# Designing a nanobody against a putative cyanobacterial endonuclease

The target is a putative restriction endonuclease domain-containing protein from Cyanophyceae.

Target sequence: MSIHLDDSPCLVLTSDIKVRLEEANCYYYPDIAVVCDEREINNTDDFILYPVLIIEVLSKSTESFDRGDKFSDYQTCPTLKEYILIHQNQRKIECHRREDSGVWQEQIYEAGDTVEFTSVGFQGSIASIYRKVPSLV

Starting nanobody, numbered sequentially: QVQLVQSGGGLVQAGGSLRLSCAASVRSVLLLRAGWYRQAPGKQRELVADITLKGRTNYADSGKGRFTISRDNAKNTVYLQMNRLKPEDTAVYYCHADLLFSSPDDAWGQGTQVTVSS

A model of the two together, with the target as the first chain:
Amino acid sequence: MSIHLDDSPCLVLTSDIKVRLEEANCYYYPDIAVVCDEREINNTDDFILYPVLIIEVLSKSTESFDRGDKFSDYQTCPTLKEYILIHQNQRKIECHRREDSGVWQEQIYEAGDTVEFTSVGFQGSIASIYRKVPSLV
Amino acid sequence: QVQLVQSGGGLVQAGGSLRLSCAASVRSVLLLRAGWYRQAPGKQRELVADITLKGRTNYADSGKGRFTISRDNAKNTVYLQMNRLKPEDTAVYYCHADLLFSSPDDAWGQGTQVTVSS
Repeated sequence: MSIHLDDSPCLVLTSDIKVRLEEANCYYYPDIAVVCDEREINNTDDFILYPVLIIEVLSKSTESFDRGDKFSDYQTCPTLKEYILIHQNQRKIECHRREDSGVWQEQIYEAGDTVEFTSVGFQGSIASIYRKVPSLV
Repeated sequence: QVQLVQSGGGLVQAGGSLRLSCAASVRSVLLLRAGWYRQAPGKQRELVADITLKGRTNYADSGKGRFTISRDNAKNTVYLQMNRLKPEDTAVYYCHADLLFSSPDDAWGQGTQVTVSS
């Protein structure tokens, strides 16, 4: 694992902070959100508008929704570059990235892979990320 | 380099209470599983309690029923409430956390002395 955010201007936020999706007219509490927009740095609201990265840790009860309607609503967010789904019961990470064209592409990472969250310049092995999954749940 | 900043601790009479807190020094790093270890003189460092990001708790037998671990994820801060303290709780208390988006990917706090007088 080589890339980190500890000198970054970005903020890492967790499930106590909700994301407002204005076009979809909804709010979601993501497991993890990253904001790098100056408008969010001094934001004192209990919600954010400008995430660059969303990470959801899948559970059996939420998987269908996280992969379906929730992702569709997040796609309406103009700043969002990556939407990440972490499986709990297998070593699998689904990464959805918005290209400059606006098209969303999927990349699947599995055991032995190096995972990249290009929106924030993060890189880590599947093994290293999965060591942390028990710390999330 | 990320630091875990601890506060709380000090001297208290037996039967008293203390609250310890632990937070990351920067906002770009998230505490995942975080908790408290303690070390009395001449003893090995031992787990007291930890808590995951989503709030699942784990307690060592020594403090079970008297200690409560909690977190405020909006502040990226973890707390240990210690009630009905006993002289055998006297130790240096260290917070430890797994970190997201950090290298190294875990950290220890500086330690805080808790002294319980009889």

All structures and binding effects here are computed predictions, not measurements.

## CDR2 and its neighbours

Q: What does R56Y, in the binder's CDR2, do to the starting design?

A: Predicted affinity is higher, and this mutant becomes the working design. R56 packed against target V137 and hydrogen-bonded to the backbone of target P134 and V137, whereas tyrosine makes no lasting contact. Binder K54 and N73 gain hydrogen bonds to target S15 and D16, but other contacts disappear, so the cause is unclear.

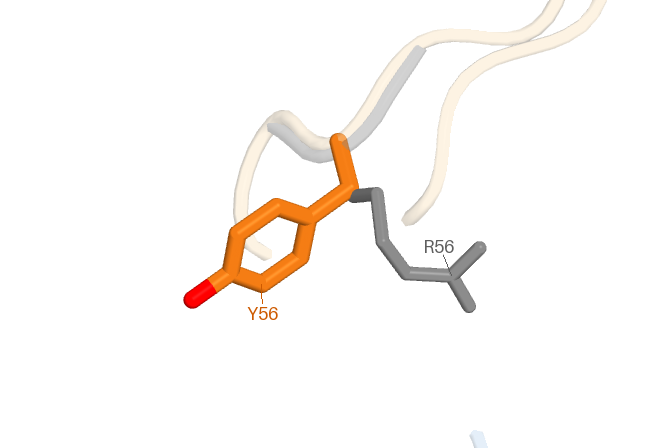
R56Y with the old binder overlaid and no target residue near enough to draw; close-ups show old side chains gray, new ones orange and target residues blue. Dashes in these pictures mark polar contacts in a single prediction; the discussion ignores those that don't recur across predictions.

Q: How does L32T in CDR1 fare?

A: The swap is predicted to be deleterious and is dropped. Leucine lay against target K132 and S135, while the smaller, polar threonine only hydrogen-bonds to S135. In this setting, the bond may not repay the lost packing.

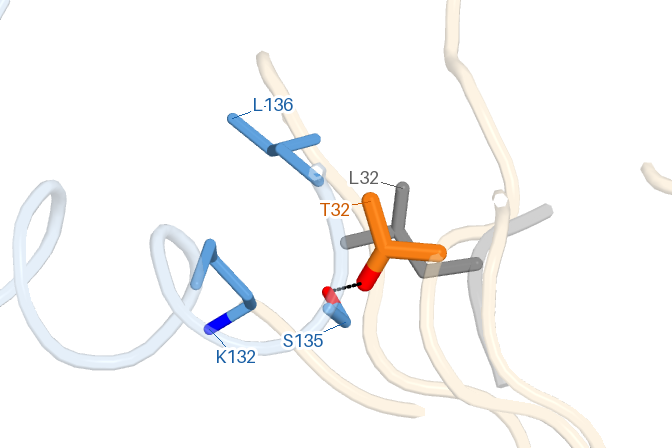
L32T with target K132, S135 and L136.

Q: What happens with K54F in CDR2 plus S102G and S103D in CDR3?

A: Predicted affinity is lower, so the working design stands. The binder shifts, and F54 trades lysine's contacts with target S15 and V137 for a different patch that includes V57, I86 and Y130. G102 loses serine's hydrogen bond to target D6, while D103 still touches target H4. No single swap can be blamed.

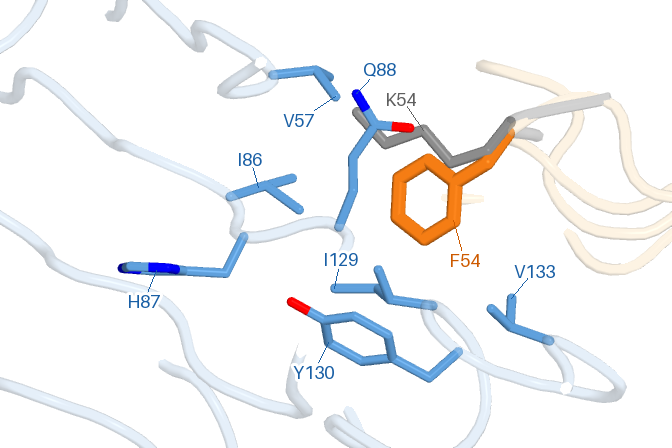
K54F with the old binder overlaid, near target V57, I86, Q88, Y130 and V133.

Q: What if L32T comes with L53V in CDR2 and D106E in CDR3?

A: The trio is predicted to be beneficial, and all three are carried forward. V53 keeps leucine's packing on target T14 and L136 and adds packing and backbone hydrogen bonds at target S135. T32 rests on target K132, and binder position 106 has no stable contact before or after. Shorter side chains may let the loops settle closer to S135, though the credit cannot be divided.

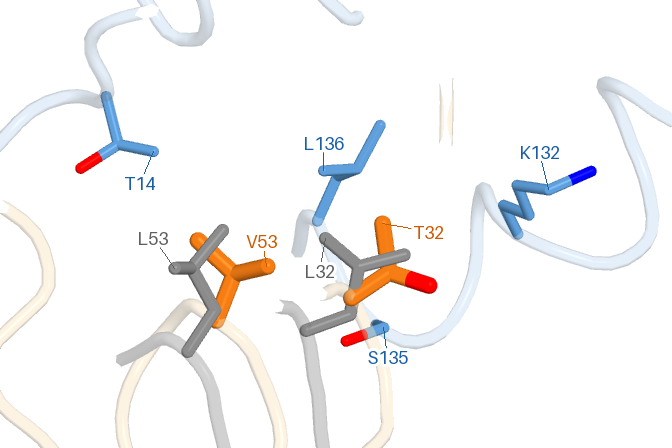
L53V and L32T with target T14, K132, S135 and L136.

## The CDR1 and CDR3 contacts

Q: What is the effect of T32H in CDR1 with L100F and S102Q in CDR3?

A: Predicted affinity is far lower, and the mutant is discarded. Binder T32 and L100 both leaned on target K132, and S102 hydrogen-bonded to target D6. All three replacements are bulkier and could crowd the interface, but the mutant cannot be placed reliably enough to tell.

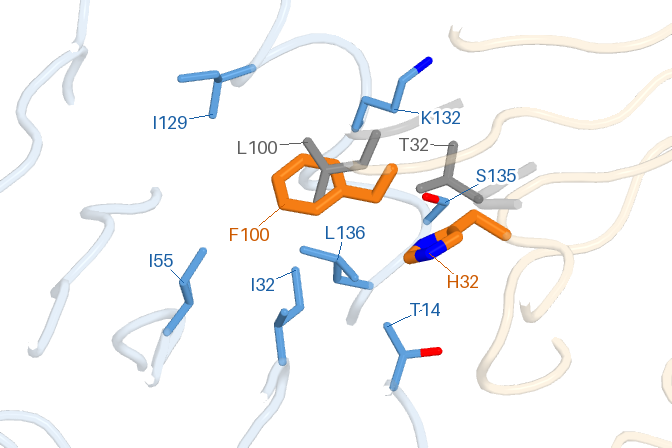
L100F and T32H with target residues including I32, K132 and S135.

Q: How do the adjacent CDR1 swaps S28Y and V29A fare?

A: They are predicted to be very harmful and are dropped. Tyrosine contacts target L5 and D6 but loses serine's hydrogen bond to the L5 backbone; position 29 only grazes the target either way. Binder F101 and S102 also lose their bonds to target L5 and D6, suggesting that the pair disturbs how both loops hold this segment.

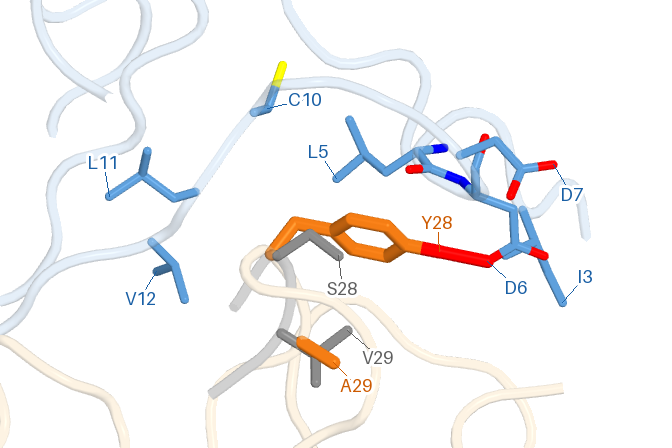
S28Y and V29A with target residues including L5, D6 and V12.

Q: What follows from L99V and P104L in CDR3?

A: Predicted affinity is higher, and both swaps join the working design. L99 hardly reached target K132, whereas V99 forms a backbone hydrogen bond with it. Position 104 has no persistent contact as proline or leucine. Binder V2, in the framework, also gains a backbone bond to target D6. A change in loop shape is plausible, but neither swap is tested alone.

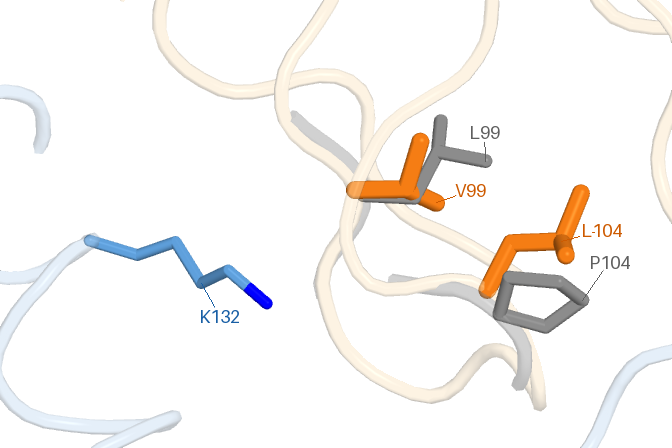
L99V and P104L with target K132.

Q: What about R27L in CDR1 with F101M in CDR3?

A: This pair is predicted to be strongly deleterious and is left behind. R27 packed on target L11 and made a backbone-to-backbone bond with target V12; leucine merely brushes target I3. F101 bonded to the target L5 backbone and nestled among target L5, V12, I32, F117 and F122, of which methionine keeps only the two phenylalanines. The binder shifts, probably because two anchors weaken together.

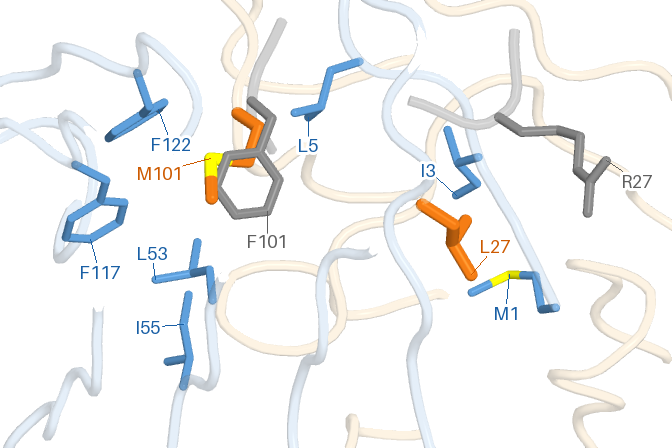
F101M and R27L with target residues including I3, L5, F117 and F122.

Q: What comes of one swap in each CDR: S28M, T52I and D98N?

A: Predicted affinity is much lower, so none is kept. Binder S28 hydrogen-bonded to the target L5 backbone, T52 packed on target S135, and D98 only skimmed target K132. Losing serine's small polar side chain may matter, but no trustworthy binding arrangement emerges to test that idea.

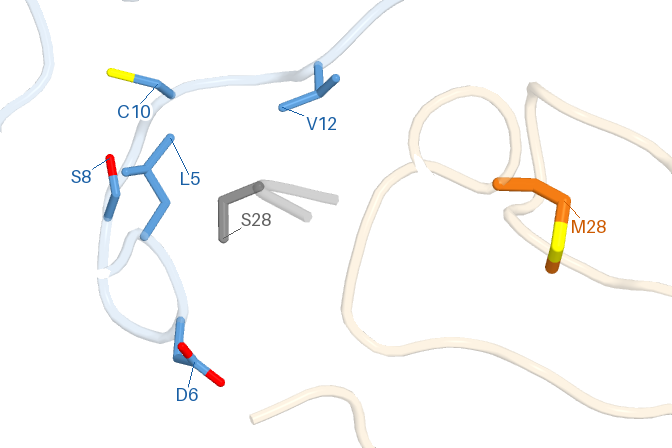
S28M, laid onto the working design's pose, with target L5, D6, S8, C10 and V12.

## Around the target's C-terminal end

Q: What happens when T32L, V53L and Y56R restore three starting residues?

A: The mutant is predicted to be very harmful to binding and is set aside. L32 reaches target S135 and L136 as well as K132, and R56 bonds to the target V137 backbone. L53, however, loses valine's packing on target S135 and one backbone bond there. Contacts are both gained and lost, and they do not explain so large a drop.

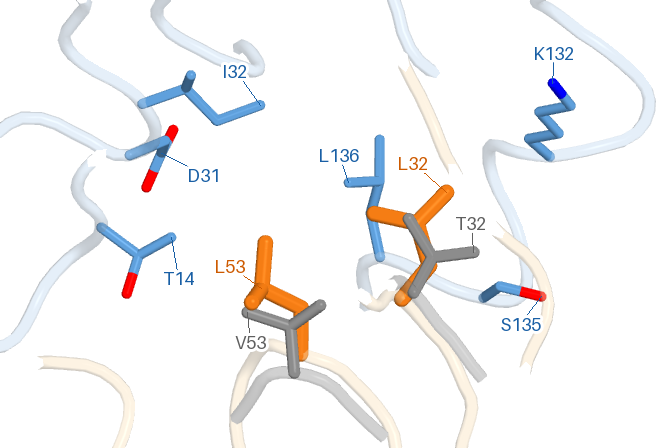
V53L and T32L with target residues including T14, K132, S135 and L136.

Q: And T32L alone?

A: Predicted affinity is lower, and threonine stays. Leucine again adds packing on target S135 and L136, but binder R33 and T52 lose contacts with S135. The second mutant favored leucine here, so the preference appears to depend on the rest of the binder, perhaps on whether position 53 holds leucine or valine.

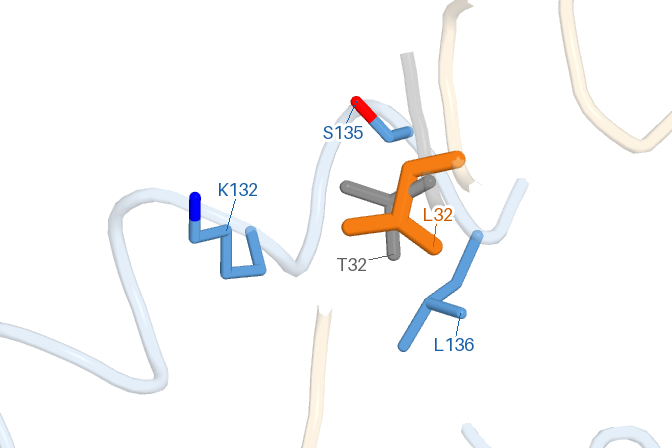
T32L with target K132, S135 and L136.

Q: How does T32L do with K54L and S102Y?

A: Predicted affinity is far lower, leaving the working design unchanged. Binder K54 formed a salt bridge with target D31 and a hydrogen bond with target S15, and a leucine side chain can make neither. Tyrosine also puts a large ring where S102 met target D6. The modelled placement is too uncertain to show which matters.

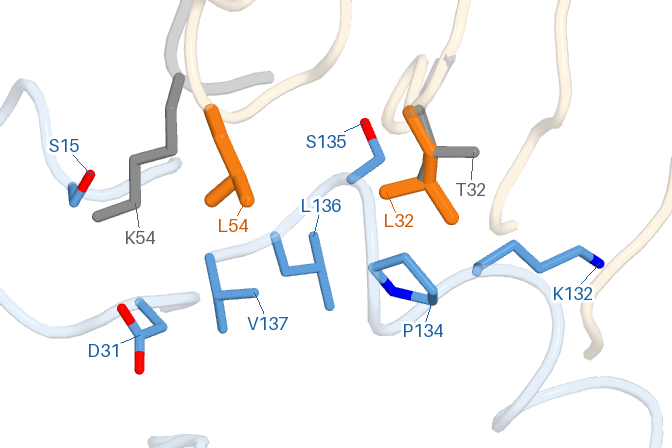
K54L and T32L, laid onto the working design's pose, with target residues including S15, D31 and K132.

## The target's N-terminal segment and nearby strands

Q: What does L30P do in CDR1?

A: It is predicted to be highly deleterious and is rejected. Leucine packed against target V12, T14 and I32. Proline is shorter, restricts the backbone and lacks an amide hydrogen, so it may both vacate this spot and distort the loop. No dependable model of the complex is available to confirm this.

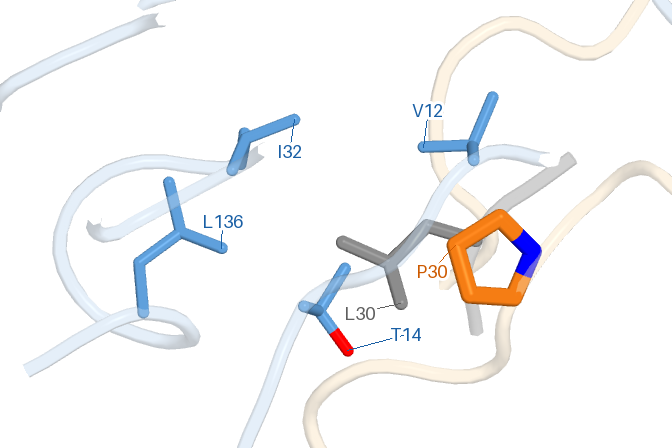
L30P with target V12, T14, I32 and L136.

Q: What about L30Y at the same position?

A: Predicted affinity is again much lower, and leucine remains. Tyrosine still touches target V12 and T14 but not I32, and binder V53 loses its packing on T14 and a bond to target S135. With proline, this suggests that the spot suits a medium-sized, branched, nonpolar side chain.

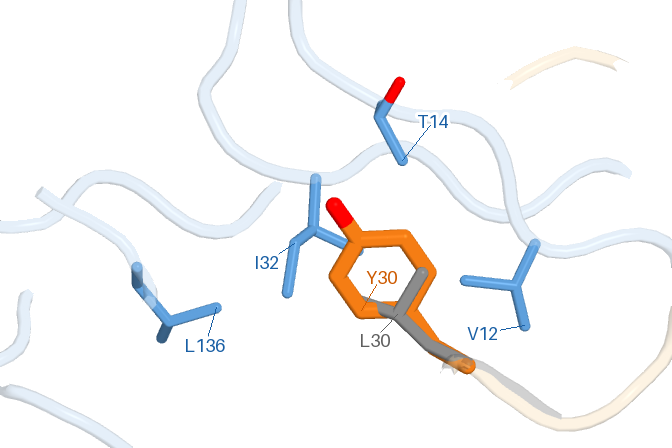
L30Y with target V12, T14, I32 and L136.

Q: What is the effect of S102G by itself?

A: The swap is predicted to be neutral and is not adopted. Serine's hydrogen bond to target D6 disappears, and glycine only grazes target H4 and D6. Binder S28 picks up a bond to the D6 backbone, which may compensate.

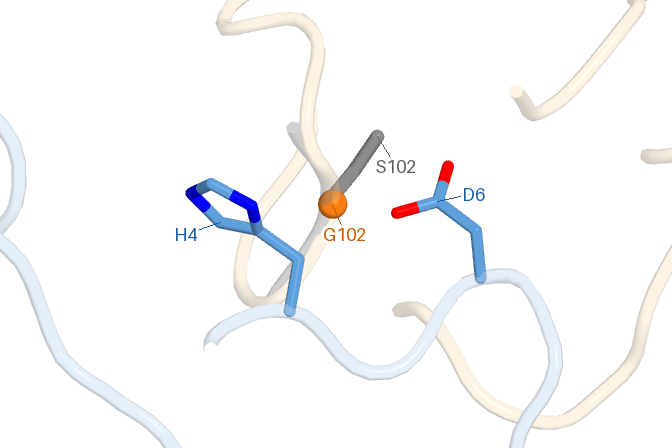
S102G with target H4 and D6.

Q: How do F101Y and D105N in CDR3 fare?

A: Together they are predicted to be severely harmful, and both are dropped. Tyrosine adds a hydroxyl to a ring that sat among nonpolar target residues. Asparagine removes the charge behind binder D105's salt bridges to target R131 and K132. Either could be costly, but the mutant's position is uncertain and the effects cannot be separated.

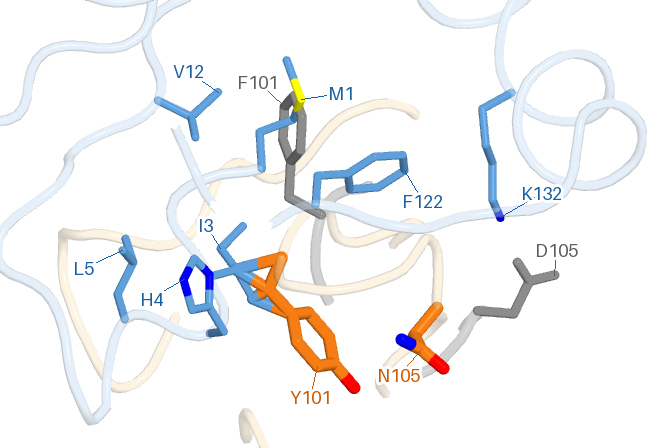
F101Y and D105N with target residues including L5, V12, F122 and K132.

Q: What results from V29I in CDR1 with V99I and L100I in CDR3?

A: Predicted affinity is lower, so the working design holds. I29 gains packing on target L5 and I99 keeps the backbone bond to target K132, but I100 has little of leucine's contact with K132. Binder V2 trades its backbone bond to target D6 for packing. These modest losses may outweigh the gain.

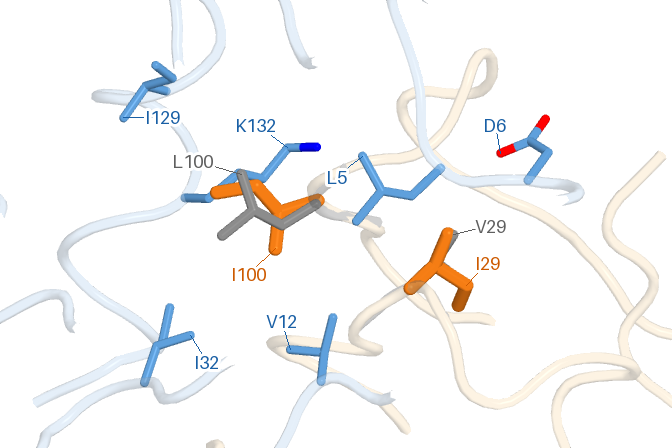
V29I and L100I with target residues including L5, D6, V12 and K132.

## The interface as a whole

The best design carries L32T, L53V, R56Y, L99V, P104L and D106E. Its predicted affinity is far higher than that of the starting nanobody, and its interface is modelled with confidence.

Final sequence: QVQLVQSGGGLVQAGGSLRLSCAASVRSVLLTRAGWYRQAPGKQRELVADITVKGYTNYADSGKGRFTISRDNAKNTVYLQMNRLKPEDTAVYYCHADVLFSSLDEAWGQGTQVTVSS

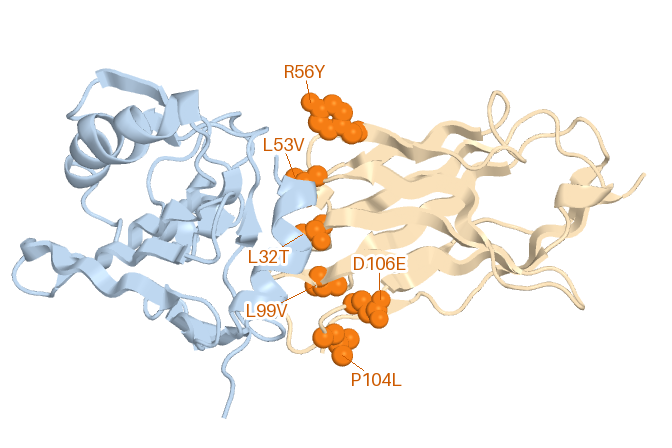
The final complex, with the target pale blue, the binder pale orange and side chains that differ from the start as orange spheres.

The predictions favor nonpolar anchors on the target's hydrophobic surface: binder L30 against target V12, T14 and I32, and binder F101 among target L5, V12, I32, F117 and F122. Backbone bonds from binder R27 to target V12 and from F101 to target L5 frame these contacts, along with a small, polar S28. Binder position 102 tolerates serine or glycine.

Near the target's C-terminus, they favor compact T32 and V53 together on the binder, beside target K132 and S135, and tyrosine over arginine at binder position 56. The best design also pairs opposite charges: binder K54 with target D31, and binder D105 with target R131 and K132.

The clearest swaps to avoid are proline or tyrosine at binder position 30. On evidence from combined swaps only, the predictions also disfavor bulk at 28 or 102, replacing R27 or F101, and removing the charge at 54 or 105.